User: The target is a bacterial glycerol-3-phosphate cytidylyltransferase.

Target sequence: MLANETDKHWKIGYVSGSFDLFHIGHLRLLQRAKSRCDFLIAGVLTDELIFKHKGKVPVIPLNERMEIIESIKYVDKVDITTPDIIPKIEAWKKLKFDVMFTGDDHVGELYEEKILNGVGVDLIFFPYTKERSTTGIRKELAK

Starting minibinder sequence: SLEARLRILEREIRRLSARLKREGSDETLREVERVWRVYAVVEAAYDRENGGKGKEERKRRLYQ

Predicted starting complex, target first:
Amino acid sequence: MLANETDKHWKIGYVSGSFDLFHIGHLRLLQRAKSRCDFLIAGVLTDELIFKHKGKVPVIPLNERMEIIESIKYVDKVDITTPDIIPKIEAWKKLKFDVMFTGDDHVGELYEEKILNGVGVDLIFFPYTKERSTTGIRKELAK
Amino acid sequence: SLEARLRILEREIRRLSARLKREGSDETLREVERVWRVYAVVEAAYDRENGGKGKEERKRRLYQ
């Protein structure tokens, strides 16, 4: 499915991320996602999840990250990404999106993509942008 | 035949997937996962005998 999605357009799209220290890479991700759907839901990870996954407390707390993302013109709805919806199928059960845009090419649960495809949900891989990242911003500030 | 078994499993996957879409239940999710596990085993055996022929057509039938 990922190889054949260049011209497809969906009704409801979903993308989830930390969105800490918002930068042009985040904006381009959201812009690209919105160009492929009518309604874009942006999931924002809790501070605790970011710490668990990255070993670092986010610079910008959740409520401020949500307010920032909510102001982005490509985002139609903001949702909090809690641990219970980290599995993509659980996120779908809650949010009922038609496509999920992910920068993560790791296999989640066994058969996750197959099951999602079976209920009409596509997974589209958007590669991570190395030139701008929250990690890179932290490095620049530490100089 | 292995192909006949794949067709039966495809039908079950489509039926269970429709129910999952409608109901979203954890029980249905577990059933879908179980049938996919059986399908993977049968498909691997079929592909060993047939060199992977028909794989795109099978995907198309599953995800219409």
């Amino acid at each position: 499915m990922l190889a054949n999605e260049t011209d497809k357009h969906w009704k409801i799209g979903y993308v989830s991320g930390s969105f800490d220290l918002f930068h042009i890479g985040h904006l381009r991700l959201l812009q690209r996602a919105k160009s492929r759907c009518d309604f874009l839901i942006a999931g924002v990870l809790t501070d605790e999840l970011i710490f668990k996954h990255k070993g670092k407390v986010p610079v910008i707390p959740l409520n401020e990250r949500m307010e920032i993302i909510e102001s982005i013109k490509y985002v139609d709805k903001v949702d909090i990404t809690t641990p219970d919806i980290i599995p993509k199928i659980e996120a779908w059960k809650k949010l009922k999106f038609d496509v999920m845009f992910t920068g993560d090419d790791h296999v989640g649960e066994l058969y996750e993509e197959k099951i999602l495809n079976g209920v009409g949900v596509d997974l589209i891989f958007f590669p991570y942008t190395k030139e701008r990242s929250t990690t890179g911003i932290r490095k620049e500030l530490a100089k | 035949s292995l192909e006949a078994r794949l067709r039966i499993l495809e039908r079950e996957i489509r039926r269970l997937s429709a129910r999952l879409k409608r109901e979203g239940s954890d029980e249905t999710l577990r059933e879908v996962e179980r049938v996919w596990r059986v399908y993977a085993v049968v498909e691997a055996a079929y592909d060993r005998e047939n060199g992977g022929k028909g794989k795109e057509e099978r995907k198309r039938r599953l995800y219409q």

Advisor: All structures and binding outcomes here are computer predictions, not laboratory measurements.

User: Leu29Lys in the binder: keep or toss?

Advisor: Toss; predicted binding worsens sharply. Leu29, on the binder's second helix, rests against target Ile89 and Ile115, whereas the mutant has no reliable docked position. Burying a charge against those hydrophobic side chains is probably too costly.

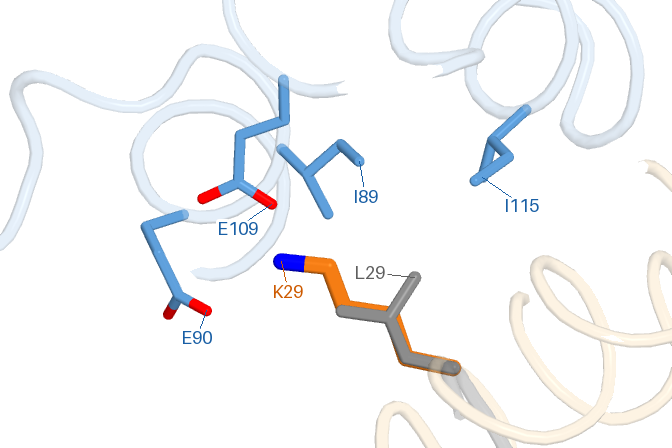
Leu29Lys overlaid on the starting pose near Ile89, Glu90 and Ile115, with the old side chain gray, the new orange and target residues blue. These views use one predicted model apiece and draw its polar contacts as dashes; the text counts only contacts that most of the models share.

User: How do Leu20Met, Ala40Ile and Tyr63Gln together affect the bound state?

Advisor: It is predicted to be greatly destabilised. Originally, first-helix Leu20 meets target Val119, second-helix Ala40 meets target Tyr111, and Tyr63, in the binder's tail, lies against target Lys114, Asn117 and Gly118. The mutant cannot be placed confidently, and no single change can be blamed.

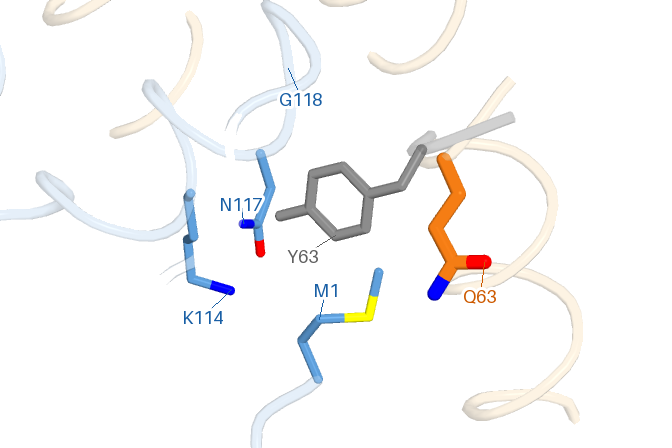
Tyr63Gln overlaid on the starting pose near target Lys114, Asn117 and Gly118.

User: Can I order Leu20Ile alone without worrying about losing binding?

Advisor: No, binding is expected to drop steeply. Leucine contacts target Val119, but with isoleucine the docking becomes uncertain. Both are hydrophobic, so shape likely matters: isoleucine branches closer to the backbone.

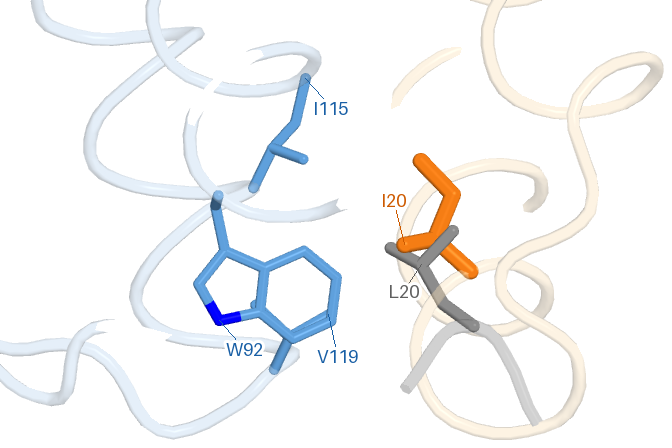
Leu20Ile near target Trp92, Ile115 and Val119.

User: Are Ser17Leu, Leu20Phe and Lys21Arg tolerated together?

Advisor: No, predicted affinity falls. On the binder's first helix, Ser17 touches target Gly118, while Leu20 and Lys21 touch target Val119. Enlarging all three may crowd this patch, but the mutant gives no dependable pose to check.

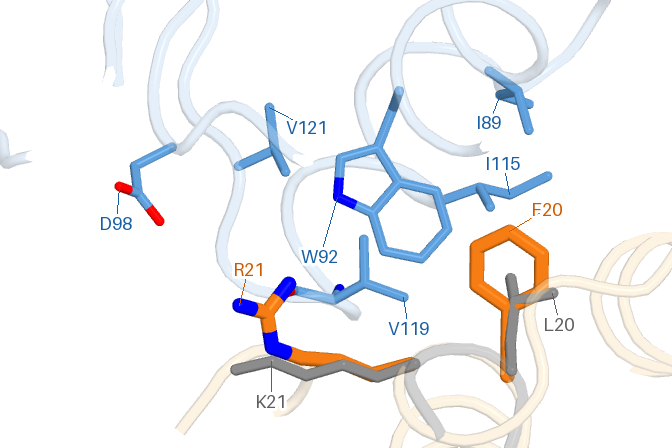
Lys21Arg and Leu20Phe overlaid on the starting pose near target Ile89, Trp92 and Val119.

User: Tyr63Arg: keep or toss?

Advisor: Keep; predicted binding improves, making this the working design. Arginine gives up tyrosine's contacts with target Lys114 and Gly118, but hydrogen-bonds to target Asn117 and forms a salt bridge with target Asp122. Binder Gln64 also gains a backbone-to-backbone hydrogen bond with Asn117. These polar links plausibly anchor the tail.

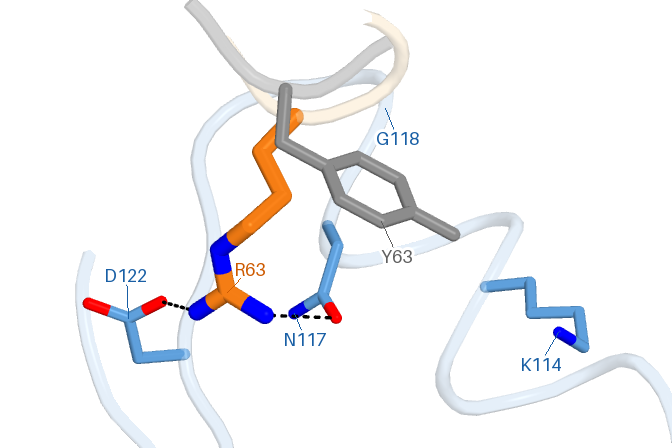
Tyr63Arg near target Lys114, Asn117, Gly118 and Asp122.

User: What does Lys21Phe do to the bound state?

Advisor: The prediction is strong destabilisation. Lysine lies against target Val119, whereas phenylalanine leaves no trustworthy binding pose. A rigid ring may fit poorly where a flexible chain can bend along the surface.

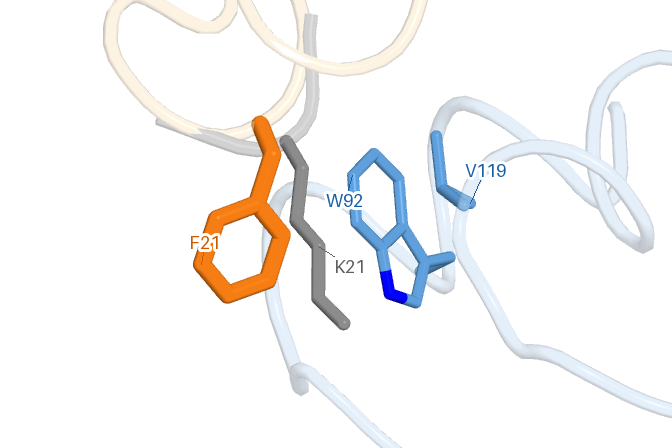
Lys21Phe overlaid on the working design's pose near target Trp92 and Val119.

User: Can I safely order Ser17Tyr, Glu33Ser and Leu62Met together?

Advisor: No, expect much weaker binding. The mutant has no convincing placement. Beforehand, Ser17 meets target Gly118, second-helix Glu33 meets target Ile115, and third-helix Leu62 grazes target Asn117 and Gly118. Tyrosine could be too bulky, but its effect is not isolated.

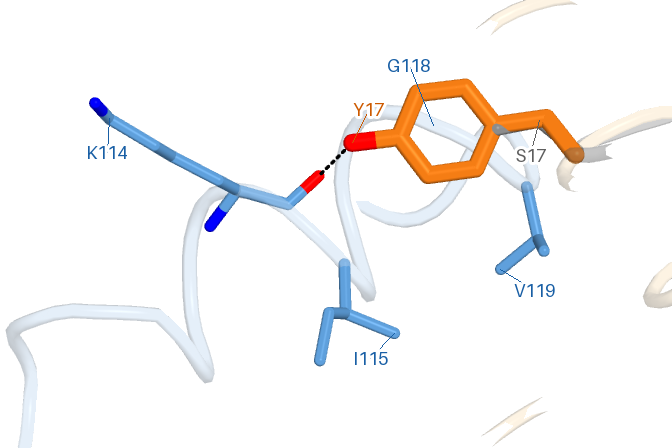
Ser17Tyr near target Lys114, Ile115, Gly118 and Val119.

User: Is Val32Leu tolerated without loss of affinity?

Advisor: Yes, predicted affinity even improves, and it joins the working design. Both side chains reach target Ile115 from the second helix. With no new partner, the gain may reflect leucine filling the space better or favoring a helix more than valine does.

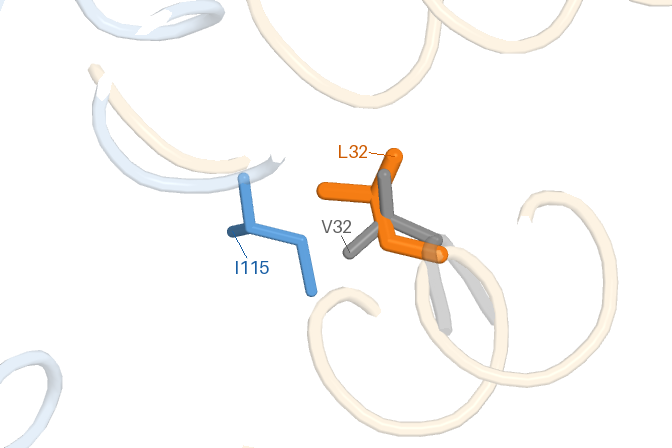
Val32Leu beside target Ile115.

User: Keep or toss Glu33Lys?

Advisor: Keep; modelled binding strengthens, so it carries forward. In the working design, Glu33 only brushes target Tyr111 and Ile115. Lysine instead forms a salt bridge with target Glu109, suggesting that positive charge better suits this spot.

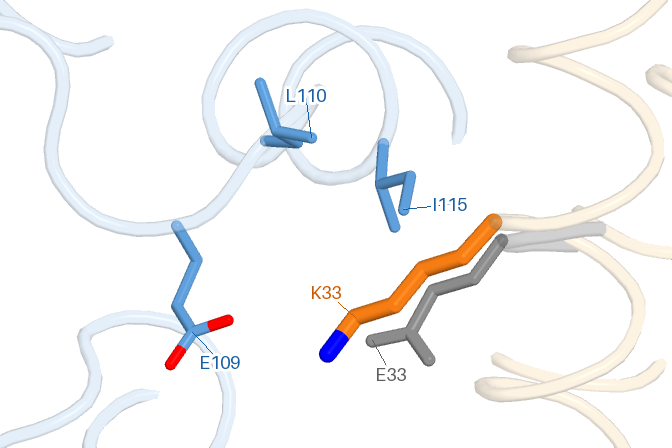
Glu33Lys near target Glu109, Leu110 and Ile115.

User: How would you characterise the impact of Gly24Ile on the bound state?

Advisor: It is destabilised in the prediction. Gly24, in the loop between the binder's first two helices, hydrogen-bonds through its backbone to target Lys93. Isoleucine leans on target Trp92 and Lys93 but loses that bond. The turn may need backbone angles that glycine adopts most easily.

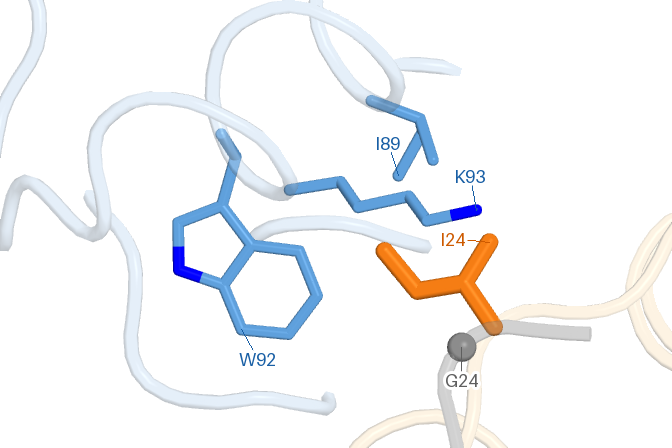
Gly24Ile near target Ile89, Trp92 and Lys93.

User: Can I order Lys21Arg, Arg37Glu and Leu62Lys together without losing binding?

Advisor: No, predicted binding drops. Position 21 still touches target Val119, and second-helix position 37 still touches target Tyr111. But position 62 loses its faint contact with target Asn117 and Gly118, and binder Arg63 releases target Asn117 and Asp122. Losing that anchor probably matters, whichever change causes it.

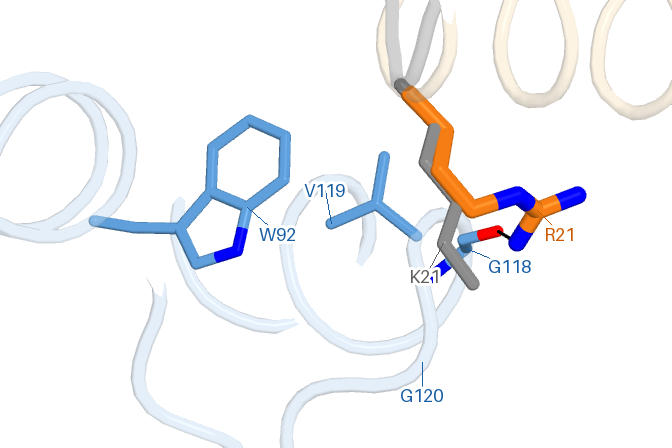
Lys21Arg near target Trp92, Gly118 and Val119.

User: Is the combination of Arg37Ala, Arg60Glu and Gln64Ser tolerated?

Advisor: Yes, computed affinity rises, and all three enter the working design. Ala37 still meets target Tyr111, while third-helix position 60 has no lasting target contact before or after. At the binder's tip, Ser64 retains the backbone bond to target Asn117 and contact with target Val119, but loses glutamine's hydrogen bond and packing with target Gly118. These contacts don't explain the gain, and no change earns individual credit.

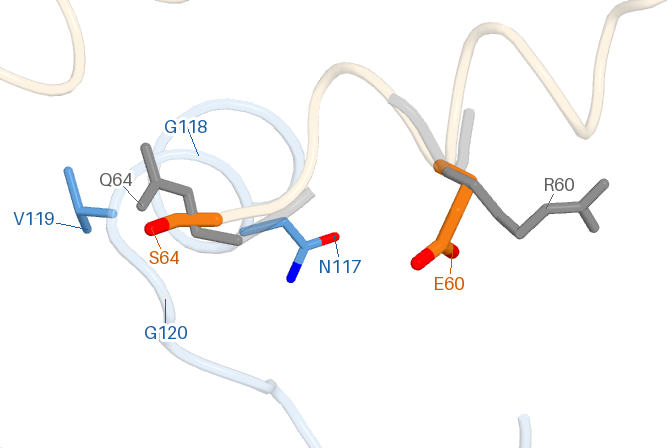
Gln64Ser and Arg60Glu, with target Asn117, Gly118 and Val119.

User: Lys21Arg by itself: keep or toss?

Advisor: Either; predicted binding is about the same, so the working design retains lysine. Lys21 now touches target Trp92 and Val119, and arginine keeps only Val119. A long, flexible, positive side chain seems sufficient, hinting that the earlier losses involving Lys21Arg came from the accompanying changes.

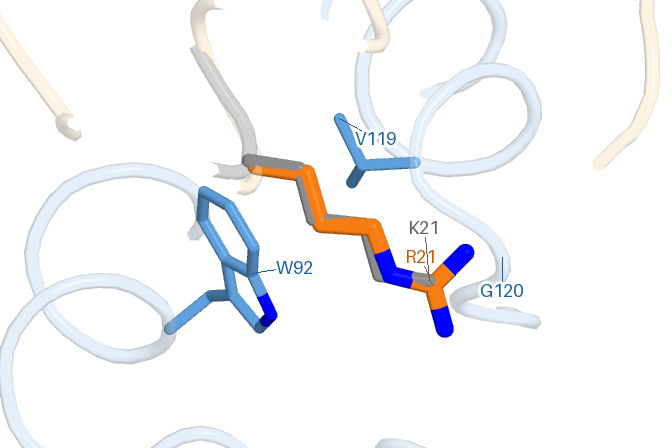
Lys21Arg near target Trp92, Val119 and Gly120.

User: How does the bound state respond to Ser17Glu, Leu20Ile and Gly24Gln?

Advisor: It is heavily destabilised in the model. The original residues contact target Gly118, Trp92 with Val119, and Lys93, respectively; the mutant's position is unresolved. Leu20Ile was damaging alone and could suffice to explain this.

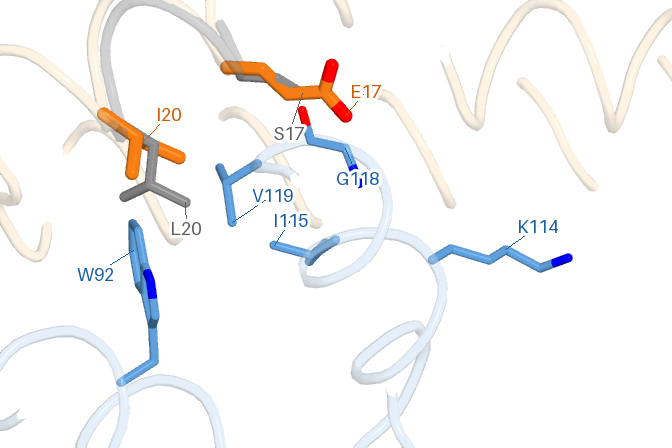
Leu20Ile and Ser17Glu overlaid on the working design's pose near target Trp92, Gly118 and Val119.

User: Can I order Gly24Glu, Leu29Met and Lys33Arg without risking binding?

Advisor: No, binding is predicted to fall sharply. Met29 preserves contact with target Ile89 and Ile115, and Arg33 preserves the bridge to target Glu109. However, Glu24 touches target Lys93 without glycine's backbone bond, and binder Asp26 loses its salt bridge to that lysine. A disturbed loop is a plausible cause, though the changes are not separated.

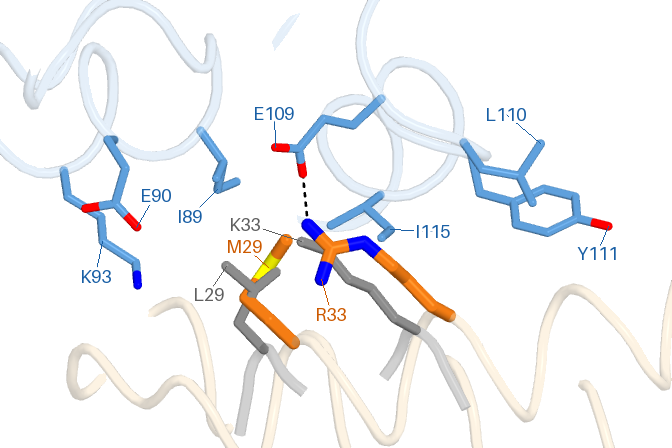
Lys33Arg and Leu29Met near target Ile89, Glu109 and Ile115.

User: Is Ser17Ala tolerated without loss of affinity?

Advisor: No, predicted affinity is much lower. Alanine touches target Gly118 just as serine does, so the contacts leave this unexplained. Serine's hydroxyl may matter, since every mutant replacing it has fared worse.

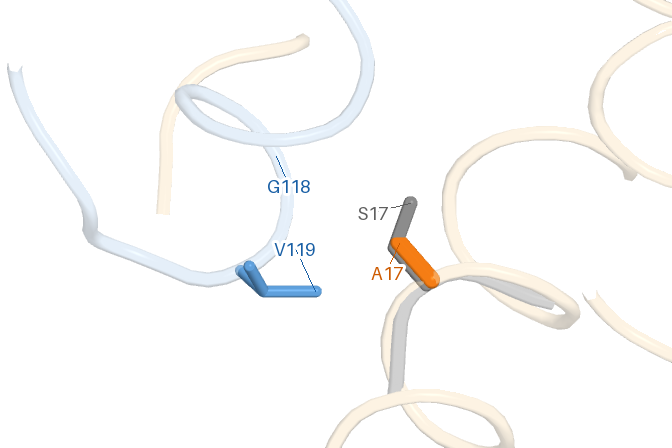
Ser17Ala near target Gly118 and Val119.

User: Trp36Leu: keep or toss?

Advisor: Toss; modelled binding is far weaker. From the second helix, leucine reaches the same target residues as tryptophan, Tyr111, Lys114 and Ile115, and binder Leu20 gains contact with target Ile89. The smaller side chain probably covers the patch less fully than tryptophan's broad ring.

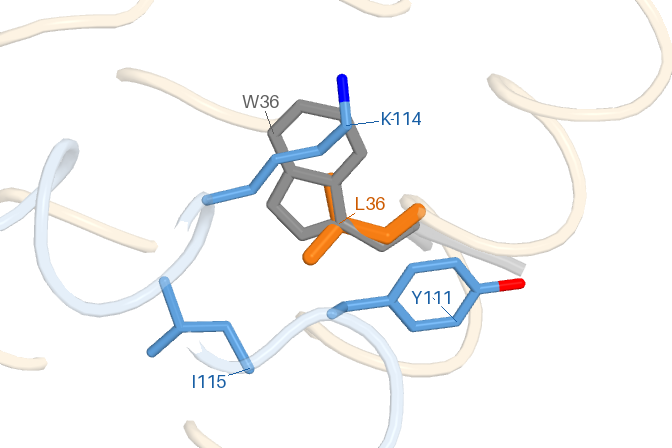
Trp36Leu near target Tyr111, Lys114 and Ile115.

User: Which design comes out best, and what does this target want?

Advisor: The best carries Val32Leu, Glu33Lys, Arg37Ala, Arg60Glu, Tyr63Arg and Gln64Ser. It is predicted to bind far better than the start, with a confidently modelled interface.

Final sequence: SLEARLRILEREIRRLSARLKREGSDETLRELKRVWAVYAVVEAAYDRENGGKGKEERKERLRS

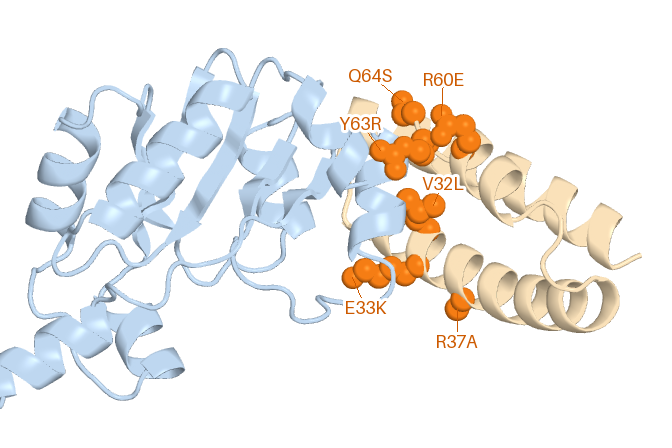
The final complex, with the target pale blue, the binder pale orange and side chains differing from the start as orange spheres.

The predictions favor a closely fitted hydrophobic centre: binder Leu20 against target Trp92 and Val119, Leu29 against Ile89 and Ile115, Leu32 against Ile115, and the large Trp36 across Tyr111, Lys114 and Ile115. Beside it, they favor serine at binder position 17, facing target Gly118, and lysine or arginine at 21, along target Val119.

Around that centre, they favor polar anchors: binder Lys33 paired with target Glu109, Arg63 with target Asn117 and Asp122, the backbone of residue 64 with Asn117, and the Gly24 backbone and Asp26 with target Lys93.

They argue against lysine at binder position 29, isoleucine at 20, an aromatic ring at 21, shrinking Trp36, and replacing Ser17 or Gly24. Even a change that preserves every contact partner can sharply weaken predicted binding.